An arginine on a strand, flanked by a phenylalanine and a second arginine, marks this site on the Mu-like prophage FluMu N-terminal domain-containing protein from Stappiaceae. Facing it is a 73-residue helical minibinder. Every structure, gain and loss described here is a computational estimate, not a measurement.

The target sequence is: MTTASKTKATATKSAPAQSEADQPKMALRITAKPSGGFRRCGVHHPAEQVDHPEGRFSAAQIRTLKSEANLVVHEL

The starting binder is: GPMSSEEISAIYIRLFPEKIRKLYLKKGRKAAEKFIYYKLRKNPELLGLKNDMEIADQAYNVVSRFLQQNGLQ

Backbone model:
């Protein structure tokens, strides 16, 4: 059956008809303490609160971010 | 334990304040960051920096702290 390729492309286009359950779950909330922001794990973290989806950072990166004194980090 | 980002920044700002300033004023922030990147890269193990991403992050933070301390942004 060659329809798997067409179905995959068609399923992608019909994503708006899917439930809100497909939206990324936010897992980590990060605020930098310095007013100019702070870089850690390859990301510039602003001095304002930003939520990051599940899977954005590895477990090792989450441990690193949580141990960083220049960041306020909350798991959601 | 491993050095904090603040400890590393204090060291490199103390070592290269005029070079950071000169590069920033003459060539911009990225030039100063590049200079610090290559200085950090010489002995990353001593600093607890595990890969190029961590070195680049730290170079950014060194220059950012320098600019803030000197009223340059």
């Amino acid at each position: 059956m060659t329809t798997a390729s067409k179905t995959k492309a068609t399923a992608t286009k019909s994503a708006p008809a899917q439930s809100e359950a497909d939206q990324p779950k936010m897992a980590l909330r990060i605020t930098a303490k310095p007013s100019g922001g702070f870089r850690r794990c390859g990301v510039h973290h602003p001095a304002e609160q930003v939520d990051h989806p599940e899977g954005r950072f590895s477990a090792a990166q989450i441990r690193t971010l949580k141990s960083e004194a220049n960041l306020v980090v909350h798991e959601l | 334990g491993p050095m904090s980002s603040e400890e590393i920044s204090a060291i490199y700002i103390r070592l290269f304040p005029e070079k950071i300033r000169k590069l920033y004023l003459k060539k911009g922030r990225k030039a100063a960051e590049k200079f610090i990147y290559y200085k950090l890269r010489k002995n990353p193990e001593l600093l607890g920096l595990k890969n190029d991403m961590e070195i680049a992050d730290q170079a950014y933070n060194v220059v950012s702290r320098f600019l803030q301390q000197n009223g340059l942004q």

That arginine is the target's Arg39, and it meets Asp57, Tyr60 and Asn61 on the binder's fourth helix. Met53 and Gln68 extend this face of the helix, while Ser5 reaches the target from the first helix. Each mutant is built on and compared with the running best, initially the starting binder.

What does Ser5Asp+Glu6Lys do in the first helix? The predicted effect is strongly negative. Asp5 rests against target Phe38 as serine does, while Lys6 loses glutamate's faint contact with target Asn70. A charge beside an aromatic ring may be costly, but either mutation could be responsible.

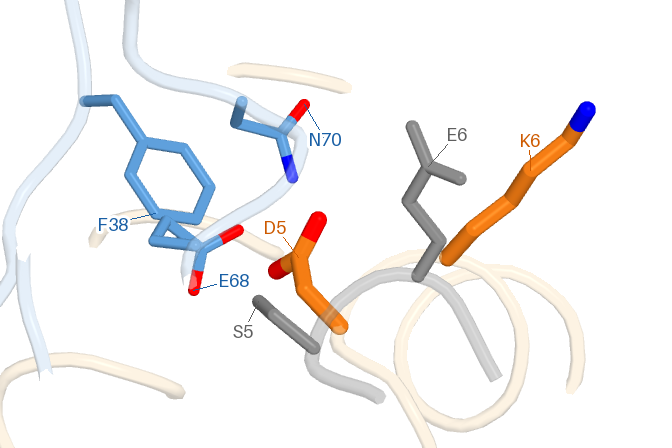
Ser5Asp+Glu6Lys, with old side chains in gray, new ones in orange, and target Phe38, Glu68 and Asn70 in blue. In every panel, a dashed line is a polar contact in that particular model; only those that persist from model to model count as bonds in the text.

How does Glu54Gln+Asp57Arg fare in the fourth helix? It scores far below the running best. Glu54 only grazes target Arg40, but Asp57 lies against both target arginines, forms a salt bridge with Arg39 and hydrogen-bonds to the target backbone at Cys41 and Gly42. The mutant cannot be placed reliably, plausibly because positive charge now faces positive charge.

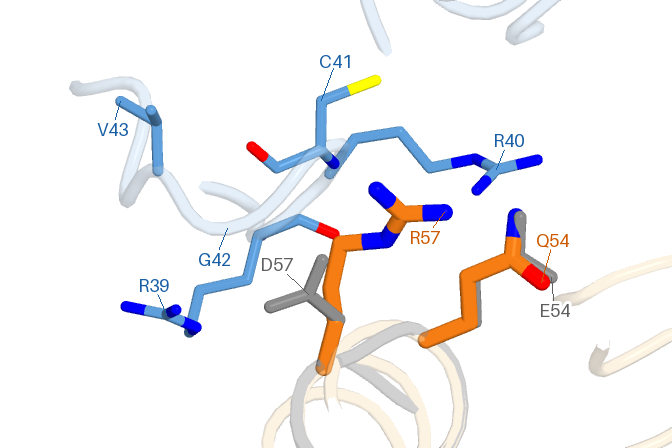
Glu54Gln+Asp57Arg overlaid on the earlier pose, by target Arg39, Arg40, Cys41 and Gly42.

What about Glu54Asp+Asn61His? The calculation heavily disfavors it. Position 54 stays acidic, but the binder gives up Asn61, which nestles against target Phe38 and Arg39 and hydrogen-bonds to the latter's backbone. A histidine ring may not reproduce the amide's geometry, though the mutant's own contacts are uncertain.

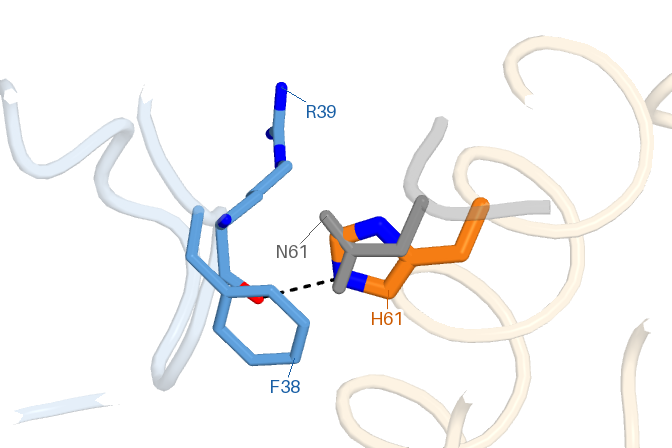
Asn61His beside target Phe38 and Arg39.

Where does Ser5Gln+Glu6Ala land? Its score falls far below the running best. Gln5 still leans on target Phe38, and Ala6 drops the light touch on target Asn70. These modest changes do not readily explain so large a loss.

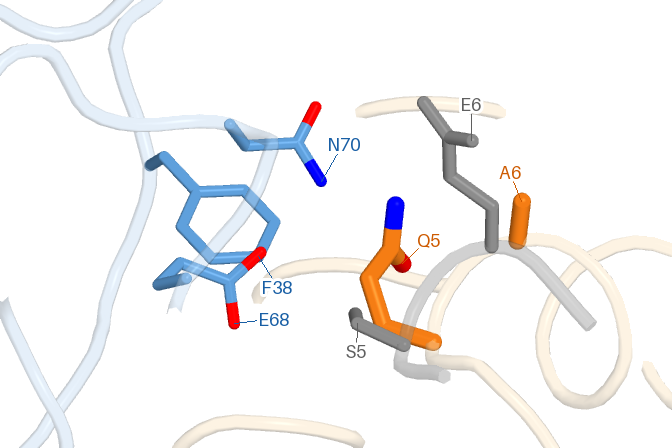
Ser5Gln+Glu6Ala near target Phe38, Glu68 and Asn70.

What happens with Asp57Glu+Asn61Gln? The predicted effect is large and negative, and no dependable pose emerges. Each side chain keeps its functional group and gains a carbon. Both originals hydrogen-bond to target backbone, which has little freedom to adjust, so reach may matter as much as chemistry.

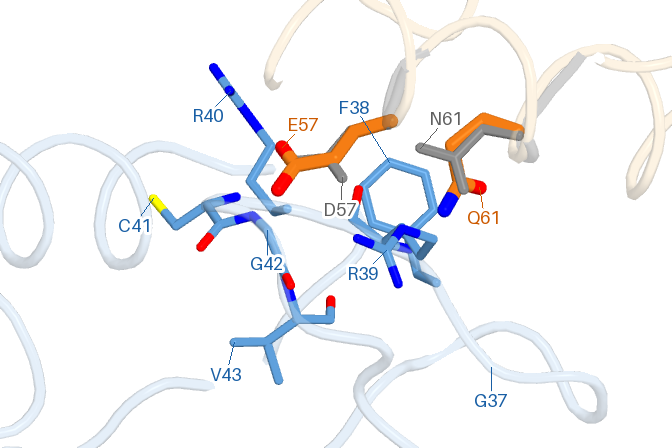
Asp57Glu+Asn61Gln superimposed on the earlier pose, along target Gly37 through Val43.

How does the binder take Ser5Ile+Met53Leu? This pair is strongly disfavored by the calculation. In the running best, Ser5 meets target Phe38 and Met53 lies over target Cys41 and Gly42. Branched replacements may fit less easily than a small serine and a flexible methionine, but the mutant's placement is too unsure to tell.

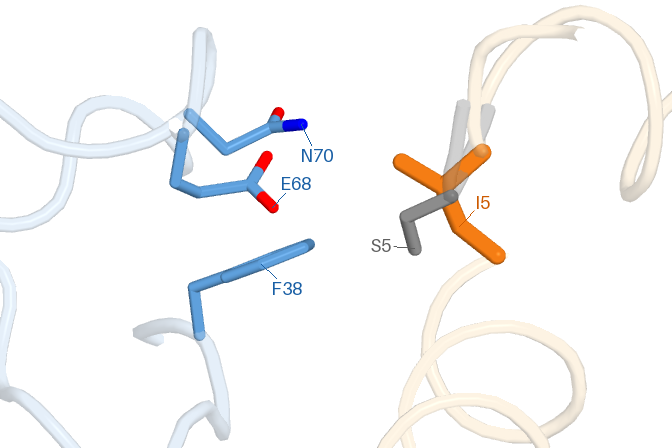
Ser5Ile with target Phe38, Glu68 and Asn70.

What comes of Glu6Asp+Asp57Asn? It scores far lower, with no settled pose. Asparagine keeps aspartate's shape but lacks the charge for a salt bridge to target Arg39. That is a likely cost, although the shorter side chain at position 6, near target Asn70, could contribute.

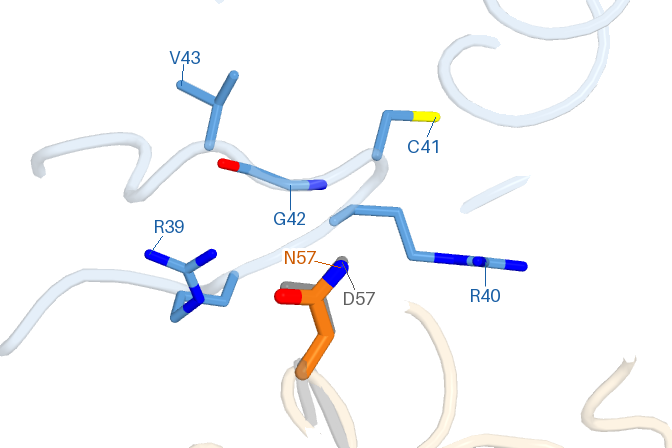
Asp57Asn laid onto the earlier pose, near target Arg39, Cys41 and Gly42.

What does Tyr60Phe+Gln68His do? The predicted effect is positive, and both mutations enter the running best. Phe60 sheds the hydroxyl but keeps a ring against target Arg39 and His44. His68 only brushes target Ser35, to which glutamine makes a hydrogen bond. Both the hydroxyl and that bond look dispensable, though the contacts do not reveal the source of the gain.

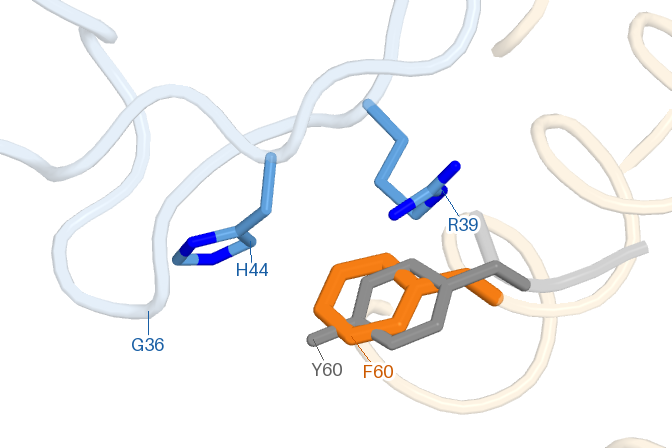
Tyr60Phe beside target Gly36, Arg39 and His44.

And Phe60Leu+His68Leu, at the same positions? This mutant scores far below the new running best and has no clear placement. His68 has only its glancing contact with target Ser35 to lose, so suspicion falls on position 60. Leucine is hydrophobic but offers no flat face to target Arg39 and His44.

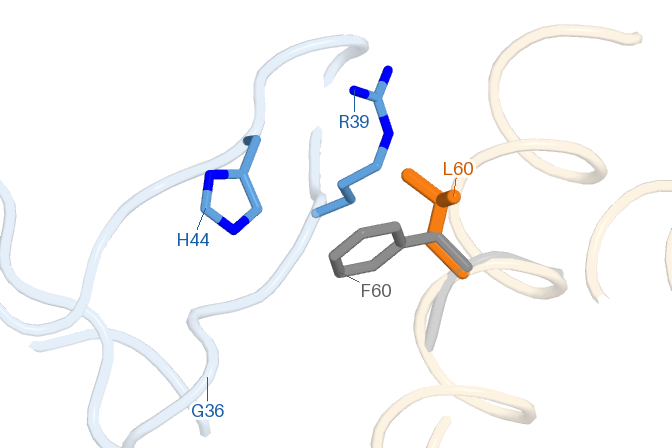
Phe60Leu overlaid on the earlier pose, by target Gly36, Arg39 and His44.

How does Asp57Glu+Gln73Leu compare? The calculation disfavors it by a wide margin and leaves its pose unresolved. Gln73, at the binder's tail, hardly reaches target Gly36. The likelier trouble is lengthening Asp57, which could push its carboxylate out of register with the target backbone.

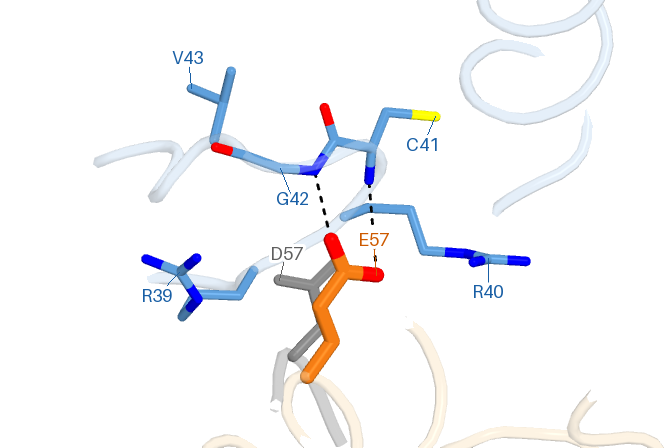
Asp57Glu among target Arg39, Arg40, Cys41 and Gly42.

What follows from Met53Thr+Phe60Leu? The predicted effect is sharply negative. Threonine may be too short to cover target Cys41 and Gly42 as methionine does, and leucine again removes the ring beside target Arg39. Without a trustworthy pose, both explanations remain guesses.

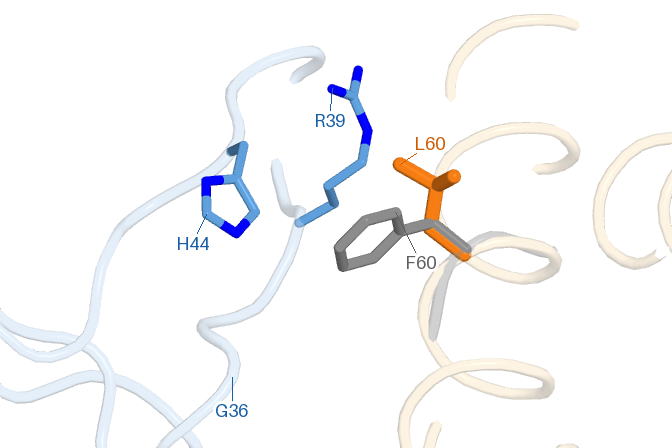
Phe60Leu set onto the earlier pose, with target Gly36, Arg39 and His44.

What about two tryptophans, Met53Trp+Phe60Trp? They score far below the running best. Trp60 keeps the contacts with target Arg39 and His44 and adds Gly37, while Trp53 loses target Cys41 and only skims Gly42. Poorer packing at 53 may outweigh the added contact, or the larger ring at 60 may itself fit badly.

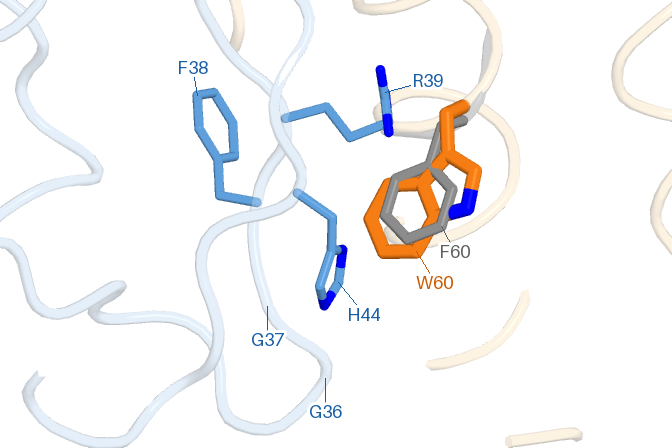
Phe60Trp near target Gly37, Arg39 and His44.

How does Ser5Leu+Asn61Asp turn out? It is heavily disfavored by the calculation, and its position on the target is uncertain. Leucine adds bulk where serine meets target Phe38. Aspartate lacks asparagine's hydrogen-bond donor, which may undo the link to the backbone of target Arg39.

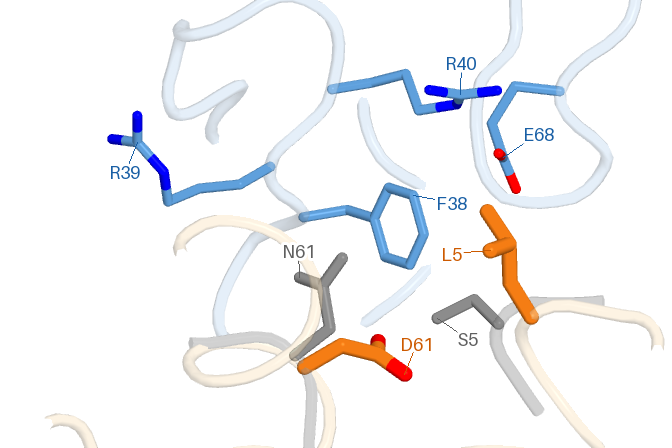
Ser5Leu+Asn61Asp superimposed on the earlier pose, beside target Phe38 and Arg39.

Where does Asp57Glu+Asn61Tyr stand? It scores far lower and yields no convincing pose. Both short side chains that bond to the target backbone, at Arg39, Cys41 and Gly42, give way to larger ones. These could hold the helix away from the site.

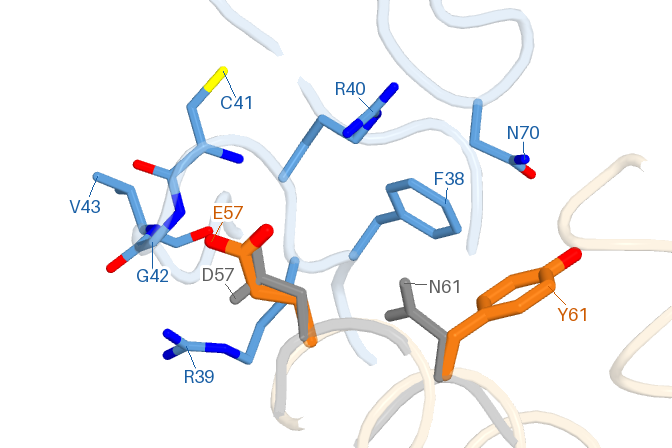
Asp57Glu+Asn61Tyr laid onto the earlier pose, along target Phe38 through Val43.

What does Glu6Arg+Phe60Lys bring? A strongly negative predicted effect, with no reliable placement. In the running best, Glu6 now hydrogen-bonds to target Asn70, and arginine may disturb that bond. Lysine also replaces the ring beside target Arg39 with a potentially repulsive charge.

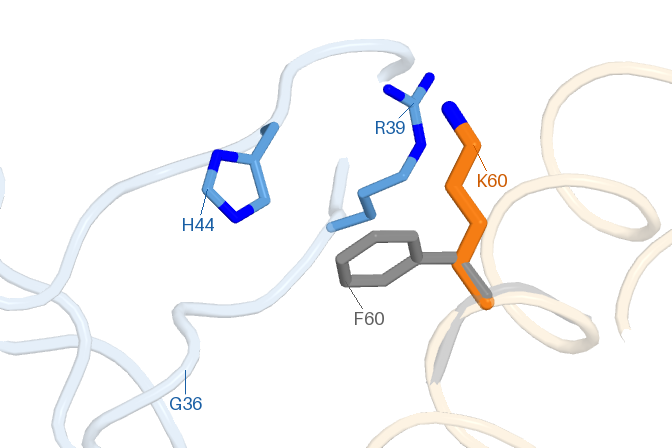
Phe60Lys overlaid on the earlier pose, facing target Arg39 and His44.

What happens with the adjacent mutations Phe60Gln+Asn61Tyr? The calculation strongly disfavors them, and the new contacts cannot be read. Ring and amide effectively trade places. The site seems to prefer the existing order, with the ring by target His44 and the amide at the backbone of target Arg39.

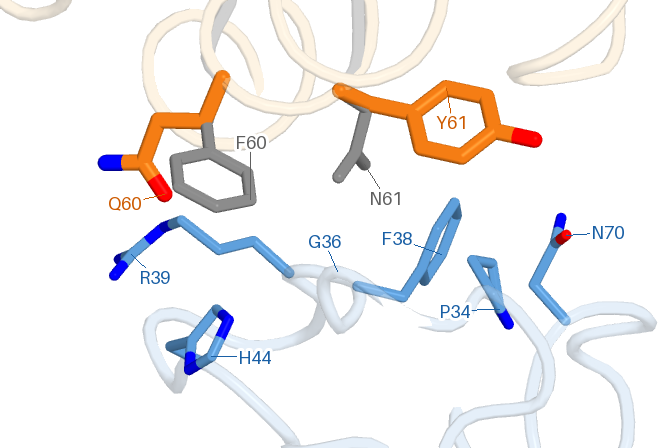
Phe60Gln+Asn61Tyr set onto the earlier pose, near target Phe38, Arg39 and His44.

How does Met53Trp+Phe60Leu fare? It scores far below the running best, without a well-defined pose. Methionine's fit over target Cys41 and Gly42 and phenylalanine's fit against target Arg39 and His44 are both at stake. A ring added at 53 apparently cannot make up for one removed at 60.

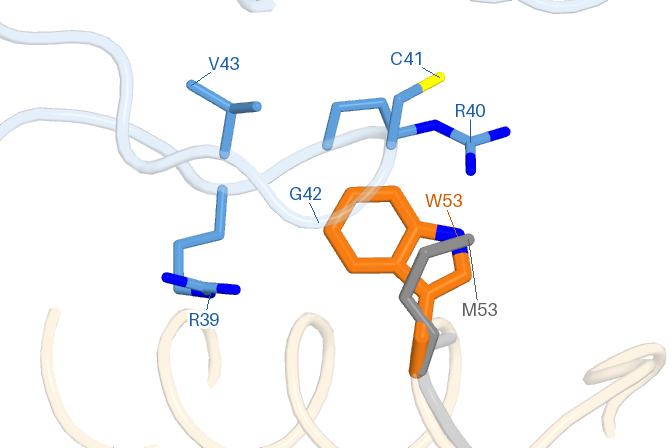
Met53Trp superimposed on the earlier pose, by target Cys41 and Gly42.

What about Glu6Asp+Asp57Ser? The predicted effect is steeply negative, and the arrangement is left in doubt. Serine can hydrogen-bond but cannot form the salt bridge to target Arg39. Asp6 might also alter the bond to target Asn70.

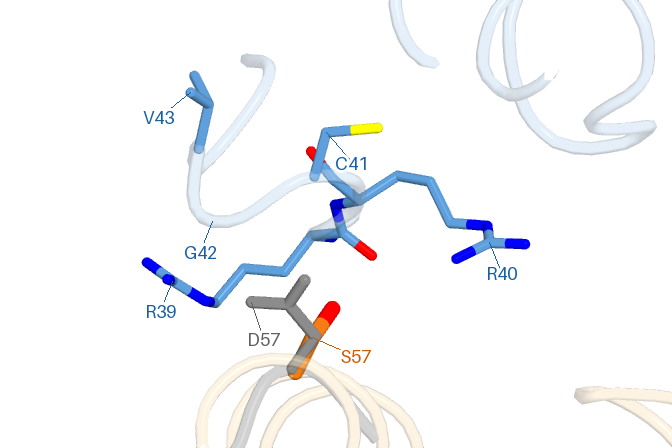
Asp57Ser laid onto the earlier pose, with target Arg39, Cys41 and Gly42.

What comes of Glu6Asn+Arg65Phe? It is favored by the calculation and becomes the running best. Asn6 keeps the hydrogen bond to target Asn70 without a charge. Position 65, on the fourth helix, makes no lasting target contact as arginine or phenylalanine, so the contacts leave the gain unexplained.

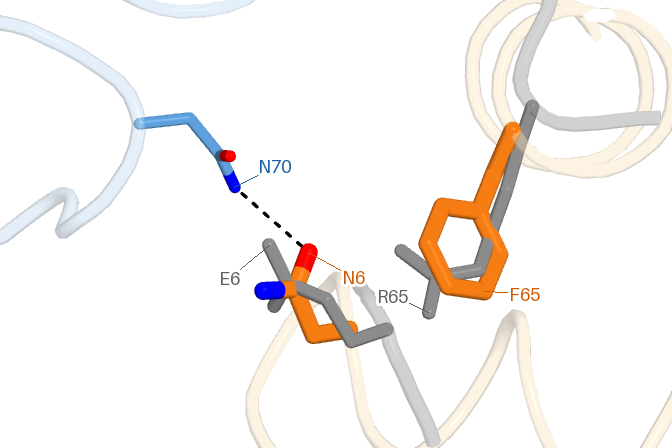
Glu6Asn+Arg65Phe with target Asn70.

The overall best design carries Glu6Asn+Tyr60Phe+Arg65Phe+Gln68His. It scores far above the start, and its interface is predicted with confidence.

Its sequence is: GPMSSNEISAIYIRLFPEKIRKLYLKKGRKAAEKFIYYKLRKNPELLGLKNDMEIADQAFNVVSFFLHQNGLQ

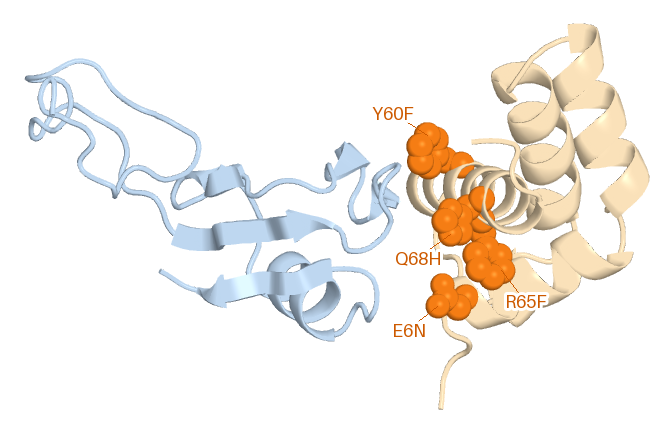
The whole final complex, with the target pale blue, the binder pale orange and side chains that differ from the start as orange spheres.

For this target, the predictions favor a helix that surrounds Arg39 with short polar side chains and an aromatic ring. On the binder, that means aspartate at 57 for the salt bridge and the bonds to the target backbone at Cys41 and Gly42, asparagine at 61 for the backbone of target Arg39, and phenylalanine at 60 against target Arg39 and His44. Around this core, they favor a flexible methionine at 53, a small serine at 5 beside target Phe38, and a hydrogen-bonding residue such as asparagine at 6 for target Asn70. The binder's Phe65 and His68 arrive with gains but have no clear interface role.

The predictions disfavor mutants that lengthen Asp57 or remove its negative charge, replace Asn61, take the ring from position 60, enlarge Ser5, or put a branched or bulky residue at 53. Because the mutations all come in pairs, these preferences are inferred from recurring patterns, and none is established for a single mutation alone.